Side-chain replacements in a nanobody against an Ostreococcus tauri protein

The target is the endoribonuclease L-PSP/chorismate mutase-like protein of Ostreococcus tauri, or possibly one domain of it.

Target sequence: MSTRAIERDGVDDPRMSQIVKHNGIAYFSGQVGASSDNVREQTIETLAKCDALLKRAGTDRSHLLTCMVWLKDIKDAPEFNEVYNAWIDKENKPTRACVQAELARPTLLVEVQFTAAIPE

Starting nanobody, numbered sequentially along the chain: EVQLVESGGGLVQPGGSLRLSCAASGRGSDIVSSGWFRQAPGQEREFVALIIWSNDLTDYSDSAKGRFTISRDNAKNTVYLQMNSLKPEDTGVYFCAAAGLSFSDGQYWGQGTQVTVSS

Co-folded model of the target and the binder:
């Protein structure tokens, strides 16, 4: 078995792979929740998409390694955190950064990007 | 790709009810979440309701809470919006939206269905 094999999944988007697996780690593209117009609902949708990608990669929230959070307005962090804290595996929390940034479209308020270990 | 088709719009008196449908075809198994938006003439689209397909978790705008219910039928890949106690301010074009795993920042939209509430 080659430890250098790279597996890619979710490659319909010409710009990116949704999932890349290498050396026991899954790397995910950043996710947004565009089906709503407020931080709370966008966070709910974003994290649901992350769950679906984790499952598709053969892993789950108990194996999260890193988390990057971009908020259009950093003052939304408490509201984001209410949803995030209820969702995260409290016994297996990833590393995290949470920062302000202008997102790819003006209606987007939240983007989240994870990496996770793939269980053997 | 996912294609969305809305139906069920129409003319109704204040206090009445309508049920909107949004049928998904194509790669329906890619869908993680669906939502309804509405747009009155000269206004921007505004959020109405959201449903997460994996666990049927729902959320609503303040104007929809208590009057509208989003639901889905997994067997038909169809999402519904039951609208009760309709008011003239609910008038607009209602759009179904869905998000899937194929595009991180992408969203599928239907063509819209007209809802008119007038006395």
């Amino acid at each position: 078995m080659s430890t250098r094999a790279i597996e890619r999944d979710g490659v319909d988007d010409p710009r990116m792979s949704q999932i890349v697996k290498h050396n026991g780690i899954a790397y995910f593209s950043g996710q947004v929740g565009a089906s709503s117009d407020n931080v709370r609902e966008q966070t709910i949708e974003t994290l649901a998409k992350c769950d679906a990608l984790l499952k598709r990669a053969g892993t789950d929230r108990s194996h999260l390694l890193t988390c990057m959070v971009w908020l259009k307005d950093i003052k939304d962090a408490p509201e984001f955190n209410e949803v995030y804290n209820a969702w995260i595996d409290k016994e297996n929390k990833p590393t995290r950064a949470c920062v302000q940034a202008e997102l790819a479209r003006p209606t987007l308020l939240v983007e989240v990007q994870f990496t996770a270990a793939i269980p053997e | 790709e996912v294609q969305l088709v809305e139906s069920g719009g129409g003319l109704v008196q204040p206090g009445g009810s309508l049920r909107l449908s949004c049928a998904a075809s194509g790669r329906g198994s890619d869908i993680v979440s669906s939502g309804w938006f509405r747009q009155a003439p000269g206004q921007e689209r505004e959020f109405v309701a959201l449903i997460i397909w994996s666990n049927d978790l729902t959320d609503y705008s303040d104007s929809a809470k208590g009057r509208f219910t989003i639901s889905r039928d997994n067997a038909k890949n169809t999402v519904y919006l039951q609208m009760n106690s309709l008011k003239p301010e609910d008038t607009g074009v209602y759009f179904c939206a869905a998000a899937g795993l194929s595009f991180s920042d992408g969203q599928y939209w239907g063509q819209g269905t007209q809802v008119t509430v007038s006395s």

All structures and binding outcomes described here are computer predictions, not measurements.

Step 1. The paired replacement p.Leu50Met/p.Leu101Arg is predicted to be very harmful. In the parent, meaning the best design so far, CDR2 Leu50 lies against target Glu41, Ile44 and Glu45, while CDR3 Leu101 covers target Ala52 and Leu53. The variant has no reliable docked position. Arginine would bring a charge onto a nonpolar patch flanked by target Lys49 and Arg56, a plausible mismatch, though the methionine may also contribute. The parent stays.

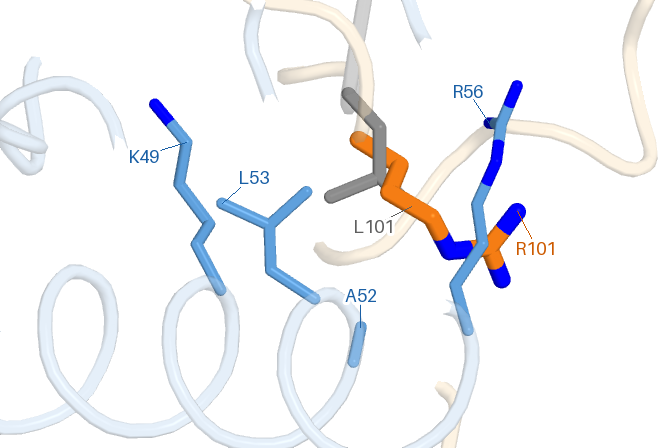
Binder p.Leu101Arg, overlaid on the parent's pose, near target Lys49, Ala52, Leu53 and Arg56, with the old side chain gray, the new one orange and target residues blue. Dashes in these pictures mark polar contacts in a single prediction; the discussion ignores those that don't recur across predictions.

Step 2. With p.Ser33Thr/p.Ile52Val, the design ranks higher. In CDR1, Thr33 still touches target Glu45 but lacks the serine's hydrogen bond to it. In CDR2, the shorter Val52 keeps target Ala48 and releases Ile44. Elsewhere, binder Ala99 meets target Glu45, while CDR3 loses contacts with target Asp12. The nanobody may sit differently on the target helix, but the contacts do not clearly explain the gain. Both replacements are carried forward.

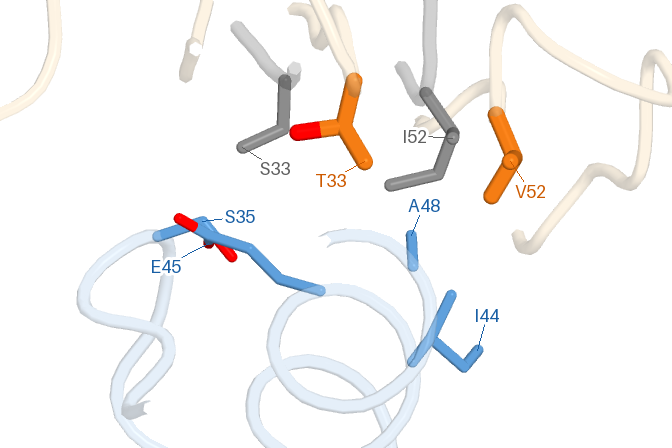
Binder p.Ser33Thr/p.Ile52Val with target Ile44, Glu45 and Ala48.

Step 3. The predicted effect of p.Asp59Val/p.Ser102Tyr is negative. Valine at CDR2 position 59 removes a negative charge near target Glu41 and touches both that residue and Ile44. In CDR3, Ser102 only grazes target Asp12, whereas Tyr102 reaches target Gly10 and hydrogen-bonds to Arg56. These changes look favorable and leave the decline unexplained, although binder Ala99 does lose target Glu45. Neither replacement is kept.

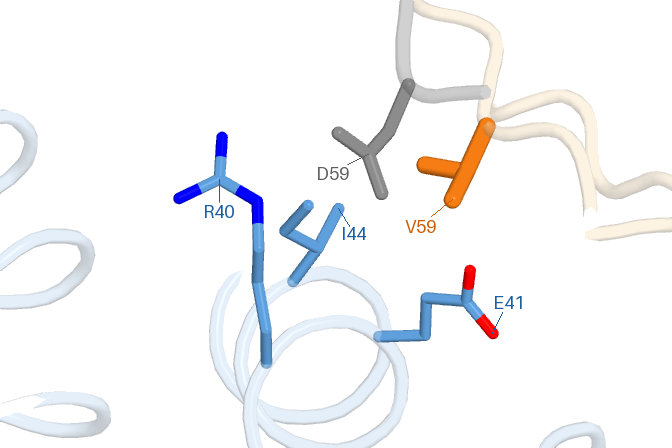
Binder p.Asp59Val beside target Arg40, Glu41 and Ile44.

Step 4. The variant p.Thr33Arg/p.Leu101Phe ranks much lower. The parent's contacts, from Thr33 to target Glu45 and from Leu101 to target Ala52 and Leu53, give way to an uncertain pose. Arginine could in principle pair with glutamate, and phenylalanine remains hydrophobic, but both are larger than the residues they replace. Crowding at either site is a possible cause, and the parent is retained.

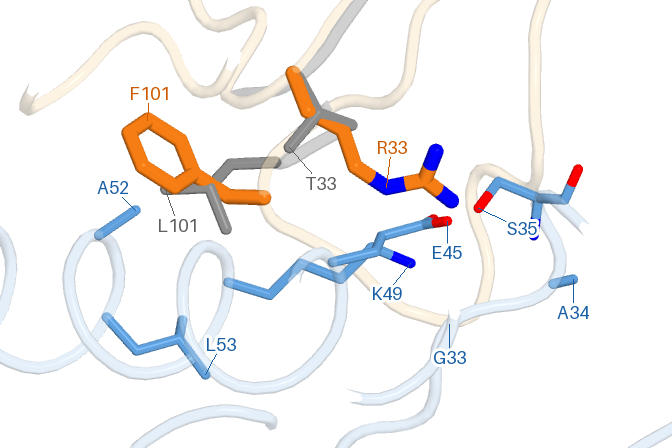
Binder p.Thr33Arg/p.Leu101Phe, overlaid on the parent's pose, with target Ser35, Glu45, Lys49, Ala52 and Leu53.

Step 5. The CDR3 pair p.Ala99Val/p.Leu101Asn has a strongly negative predicted effect. Val99 keeps the alanine's contact with target Glu45 and adds Lys49. Asn101, however, only brushes target Ala52 and no longer reaches Leu53. A shorter, polar amide is a poor cover for these nonpolar residues, so it is the likelier cause, though the pair does not isolate it. Both are dropped.

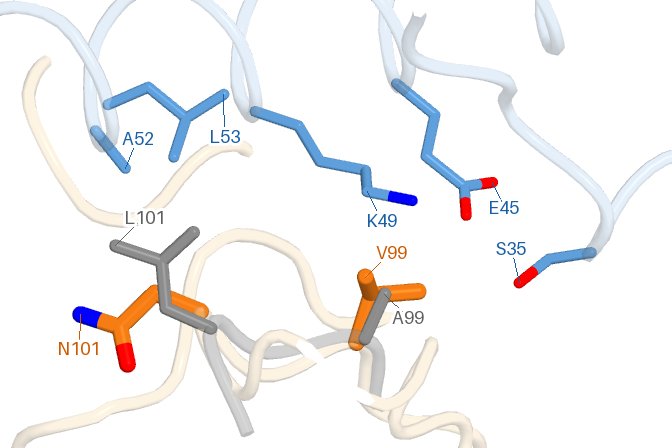
Binder p.Ala99Val/p.Leu101Asn with target Glu45, Lys49, Ala52 and Leu53.

Step 6. On its own, p.Leu50Glu is predicted to be very harmful. In this parent, Leu50 only lightly touches target Ser35, Glu41 and Ile44, yet with glutamate the nanobody cannot be placed reliably. The new carboxylate would be partly buried near target Glu41 and Glu45, probably facing both repulsion and a loss of surrounding water. Even a position with little contact can be sensitive to charge. Leu50 stays.

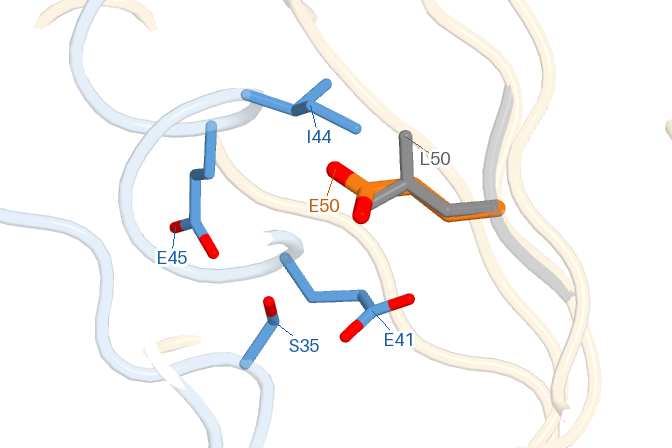
Binder p.Leu50Glu, overlaid on the parent's pose, near target Ser35, Glu41, Ile44 and Glu45.

Step 7. Introducing p.Val32Trp/p.Ala99Trp makes the design rank far lower. In the parent, CDR1 Val32 rests on target Ala48 and Lys49, and Ala99 on target Glu45, all along one helix. No dependable complex emerges with the tryptophans. There is probably too little room for one or both of the large rings, and the parent is unchanged.

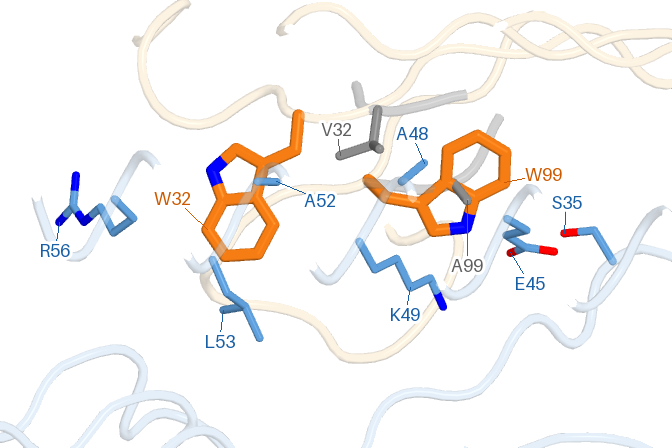
Binder p.Val32Trp/p.Ala99Trp with target Glu45, Ala48, Lys49 and Ala52.

Step 8. For p.Leu57Asn/p.Leu101Asn, the predicted effect is strongly negative. The parent's CDR2 Leu57 touches target Ile44, and its Leu101 covers target Ala52 and Leu53. With both made polar, the binding arrangement becomes uncertain. The result echoes step 5 and suggests that hydrophobic contact along this helix matters, though the share of Leu57 is unknown. Both leucines remain.

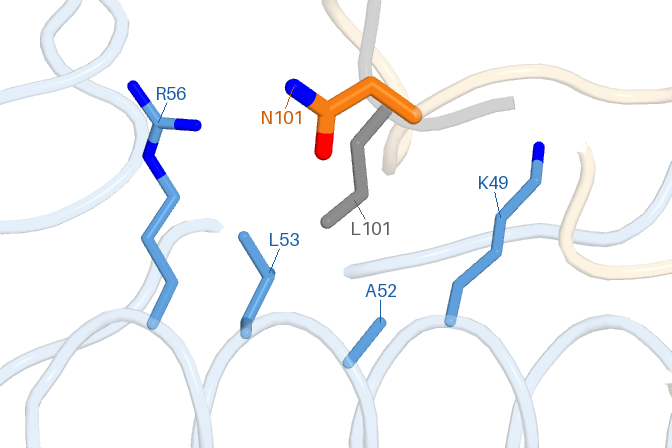
Binder p.Leu101Asn, overlaid on the parent's pose, near target Lys49, Ala52, Leu53 and Arg56.

Step 9. The single replacement p.Gln107Ala is predicted to be helpful. Near the end of CDR3, both glutamine and alanine touch target Ser35, and the only contact lost is between binder Asp105 and target Arg105. No new interaction accounts for the gain. A compact side chain may simply fit this target loop more easily than a long, flexible one. The variant becomes the parent.

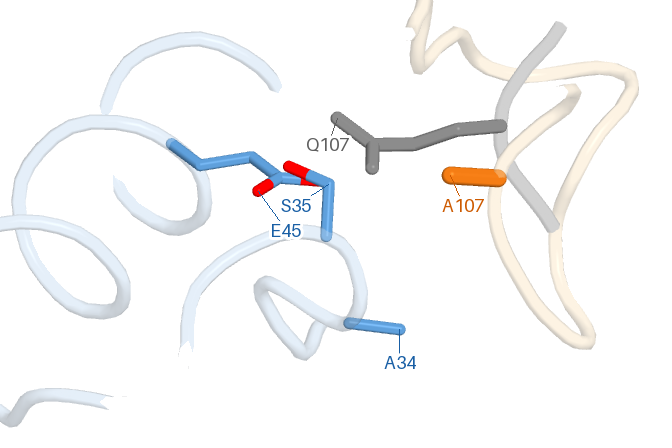
Binder p.Gln107Ala beside target Ala34, Ser35 and Glu45.

Step 10. Adding p.Ser104Tyr/p.Ala107Pro gives a design that ranks higher. In CDR3, the parent's Ser104 has no lasting target contact, whereas Tyr104 reaches target Asp13. Pro107 holds target Ser35 and adds Ala34. The aromatic ring may fill unused space and the proline may steady the loop, but their contributions cannot be separated. Both are kept, although framework Glu44 of the binder now sits near the like charge of target Asp37.

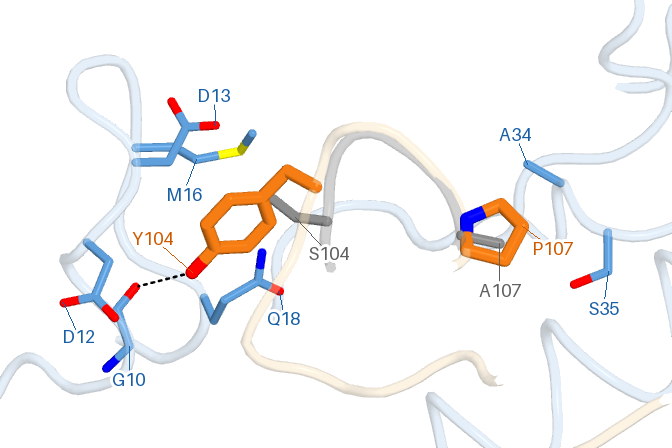
Binder p.Ser104Tyr/p.Ala107Pro with target Asp13, Met16, Ala34 and Ser35.

Step 11. The combination p.Val32Leu/p.Asp105Gln ranks lower. Leu32 keeps target Lys49 but trades Ala48 for Ala52, a turn further along the helix. In CDR3, Asp105 has a faint contact with target Arg105, and Gln105 has no stable partner. Either the shifted fit or the loss of a negative charge near arginine could be responsible. The parent stands.

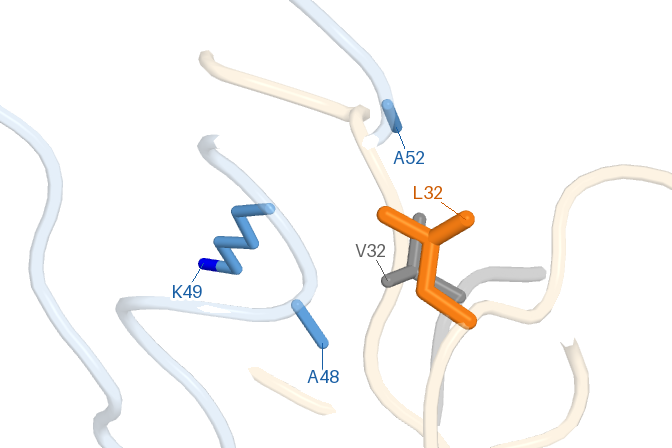
Binder p.Val32Leu against target Ala48, Lys49 and Ala52.

Step 12. The predicted effect of p.Gly28Thr/p.Gly100Ser is positive. CDR1 position 28 has no persistent target contact before or after, and CDR3 position 100 just grazes target Lys49 in both designs. The changes appear nearby: binder Arg27 forms a salt bridge with target Asp12, and binder Asp30 forms one with target Arg56, although Arg27 also approaches that positive charge. Replacing flexible glycines may favor loop shapes that present these residues. This variant is the new parent.

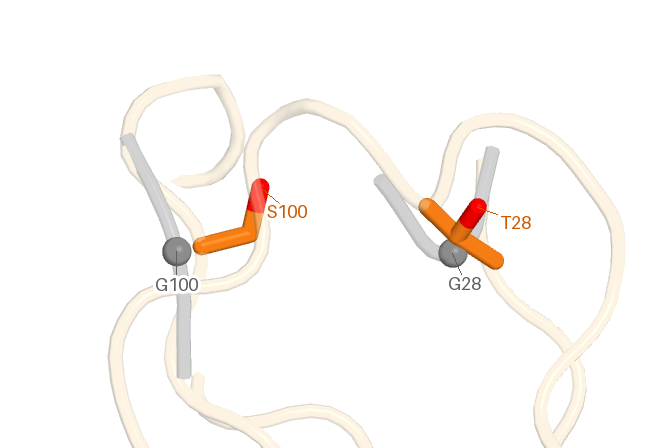
Binder p.Gly28Thr/p.Gly100Ser, with no target residue close enough to be drawn.

Step 13. The pair p.Ala99Val/p.Ser102Pro is predicted to be harmless, with no clear benefit. Val99 again adds target Lys49 to Glu45, and Pro102 skims target Asp12 and Gln18 where serine skims only Asp12. Binder Leu57, Asp59 and Phe103 gain contacts, but both CDR1 salt bridges disappear, so the changes may cancel. Tolerance of Val99 here points further toward Asn101 as the problem in step 5. The parent is kept.

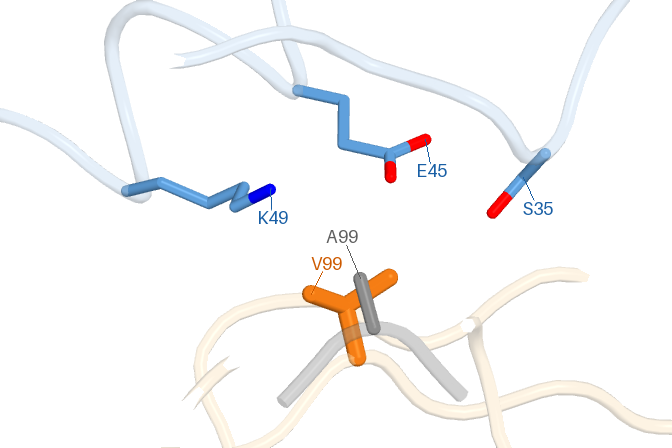
Binder p.Ala99Val near target Ser35, Glu45 and Lys49.

Step 14. The replacements p.Ala99Pro/p.Tyr104Arg are predicted to be harmful. Pro99 touches target Glu45 as alanine does. In this parent, Tyr104 lies against target Met16 and its backbone hydrogen-bonds to target Arg105; Arg104 exchanges both for a salt bridge with target Glu111. Binder Arg27 also loses target Asp12, and binder Val52 loses target Ala48. The new ion pair may not repay these losses, or the proline may distort CDR3. Neither is carried forward.

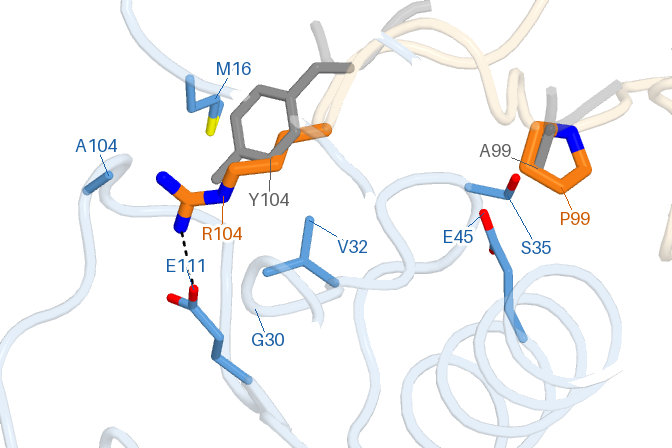
Binder p.Ala99Pro/p.Tyr104Arg with target Met16, Val32, Glu45 and Glu111.

Step 15. With p.Tyr104Phe, the design ranks about level with the parent. Phenylalanine preserves the contact with target Met16 and the backbone hydrogen bond to target Arg105, and also touches target Val32. This suggests that the ring does the useful work here and the hydroxyl adds little. Tyr104 remains.

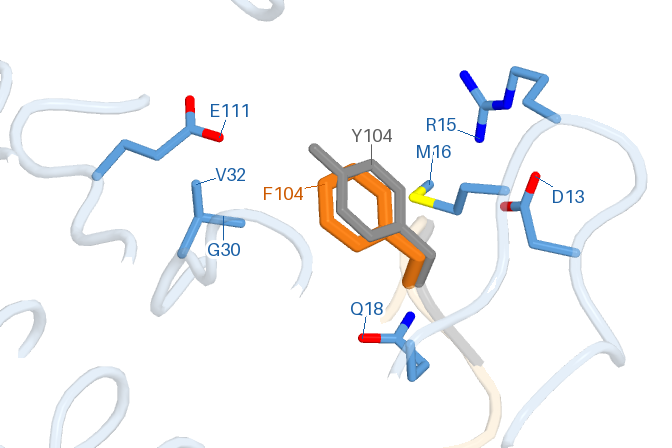
Binder p.Tyr104Phe among target Arg15, Met16, Gln18, Val32 and Glu111.

Step 16. The predicted effect of p.Asp59Glu is neutral. Both acids touch target Ile44 and lie near the negative charge of target Glu41, but only aspartate forms a salt bridge with target Arg40. Losing that bridge costs nothing evident, which suggests it contributes little in this mixed-charge setting. The parent keeps Asp59.

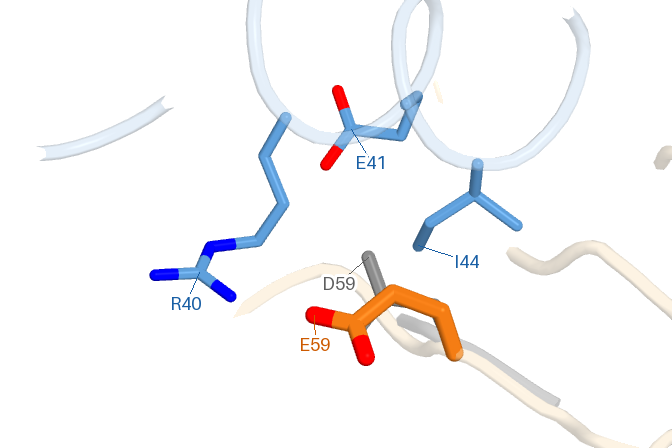
Binder p.Asp59Glu next to target Arg40, Glu41 and Ile44.

Step 17. The variant p.Val32Ile/p.Pro107Leu ranks much lower. Ile32 retains target Ala48 and Lys49, and Leu107 retains target Ala34 and Ser35, so the local partners do not explain the drop. Binder Leu57 and Tyr104 gain contacts, but binder Asp30 loses its salt bridge with target Arg56, and framework Phe37 loses target Ser36. Extra bulk at either site, or loss of the proline's rigidity, may shift the nanobody. The parent is retained.

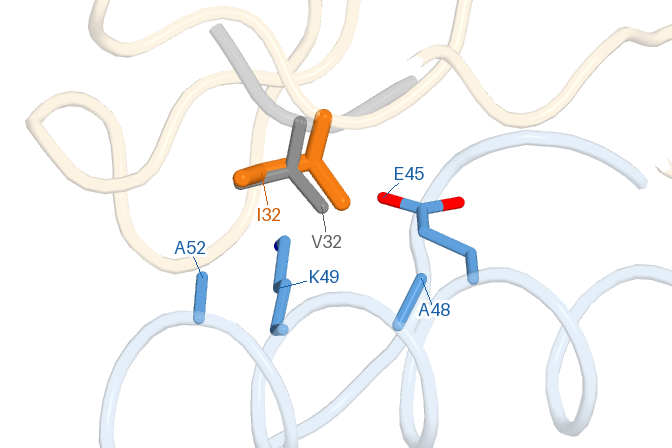
Binder p.Val32Ile with target Glu45, Ala48, Lys49 and Ala52.

The best design comes from step 12 and carries p.Gly28Thr/p.Ser33Thr/p.Ile52Val/p.Gly100Ser/p.Ser104Tyr/p.Gln107Pro. It ranks far higher than the starting nanobody, and its interface is predicted with confidence.

Final sequence: EVQLVESGGGLVQPGGSLRLSCAASGRTSDIVTSGWFRQAPGQEREFVALIVWSNDLTDYSDSAKGRFTISRDNAKNTVYLQMNSLKPEDTGVYFCAAASLSFYDGPYWGQGTQVTVSS

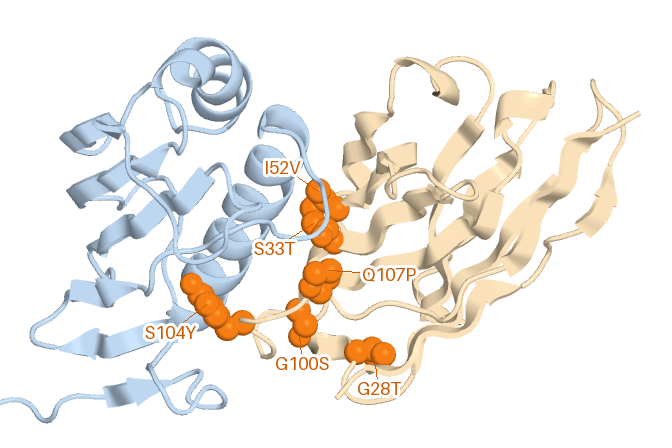
The whole final complex, with the target pale blue, the binder pale orange and side chains that differ from the start as orange spheres.

The predictions favor modest, mostly nonpolar side chains along the target helix from Arg40 to Arg56. Binder Leu50 meets target Glu41 and Ile44, binder Val32 and Val52 share target Ala48, binder Ala99 meets target Glu45, and binder Leu101 covers target Lys49, Ala52 and Leu53. Every variant that replaces Leu101 or enlarges Val32 ranks lower, though each also carries a second replacement.

Against the target's loops, the predictions favor an aromatic ring at binder position 104, tyrosine or phenylalanine, beside target Met16. They also favor a compact residue at binder position 107, with proline touching target Ala34 and Ser35 in the best design. Salt bridges from binder Arg27, Asp30 and Asp105 to target Asp12, Arg56 and Arg15, respectively, complete the modelled interface, and replacing the glycines at binder positions 28 and 100 may help position the first two.

The clearest thing to avoid is a negative charge at binder position 50. The predictions also argue against bulky residues facing the helix, against polar or charged residues at binder position 101, and against giving up the ring at binder position 104 for a salt bridge.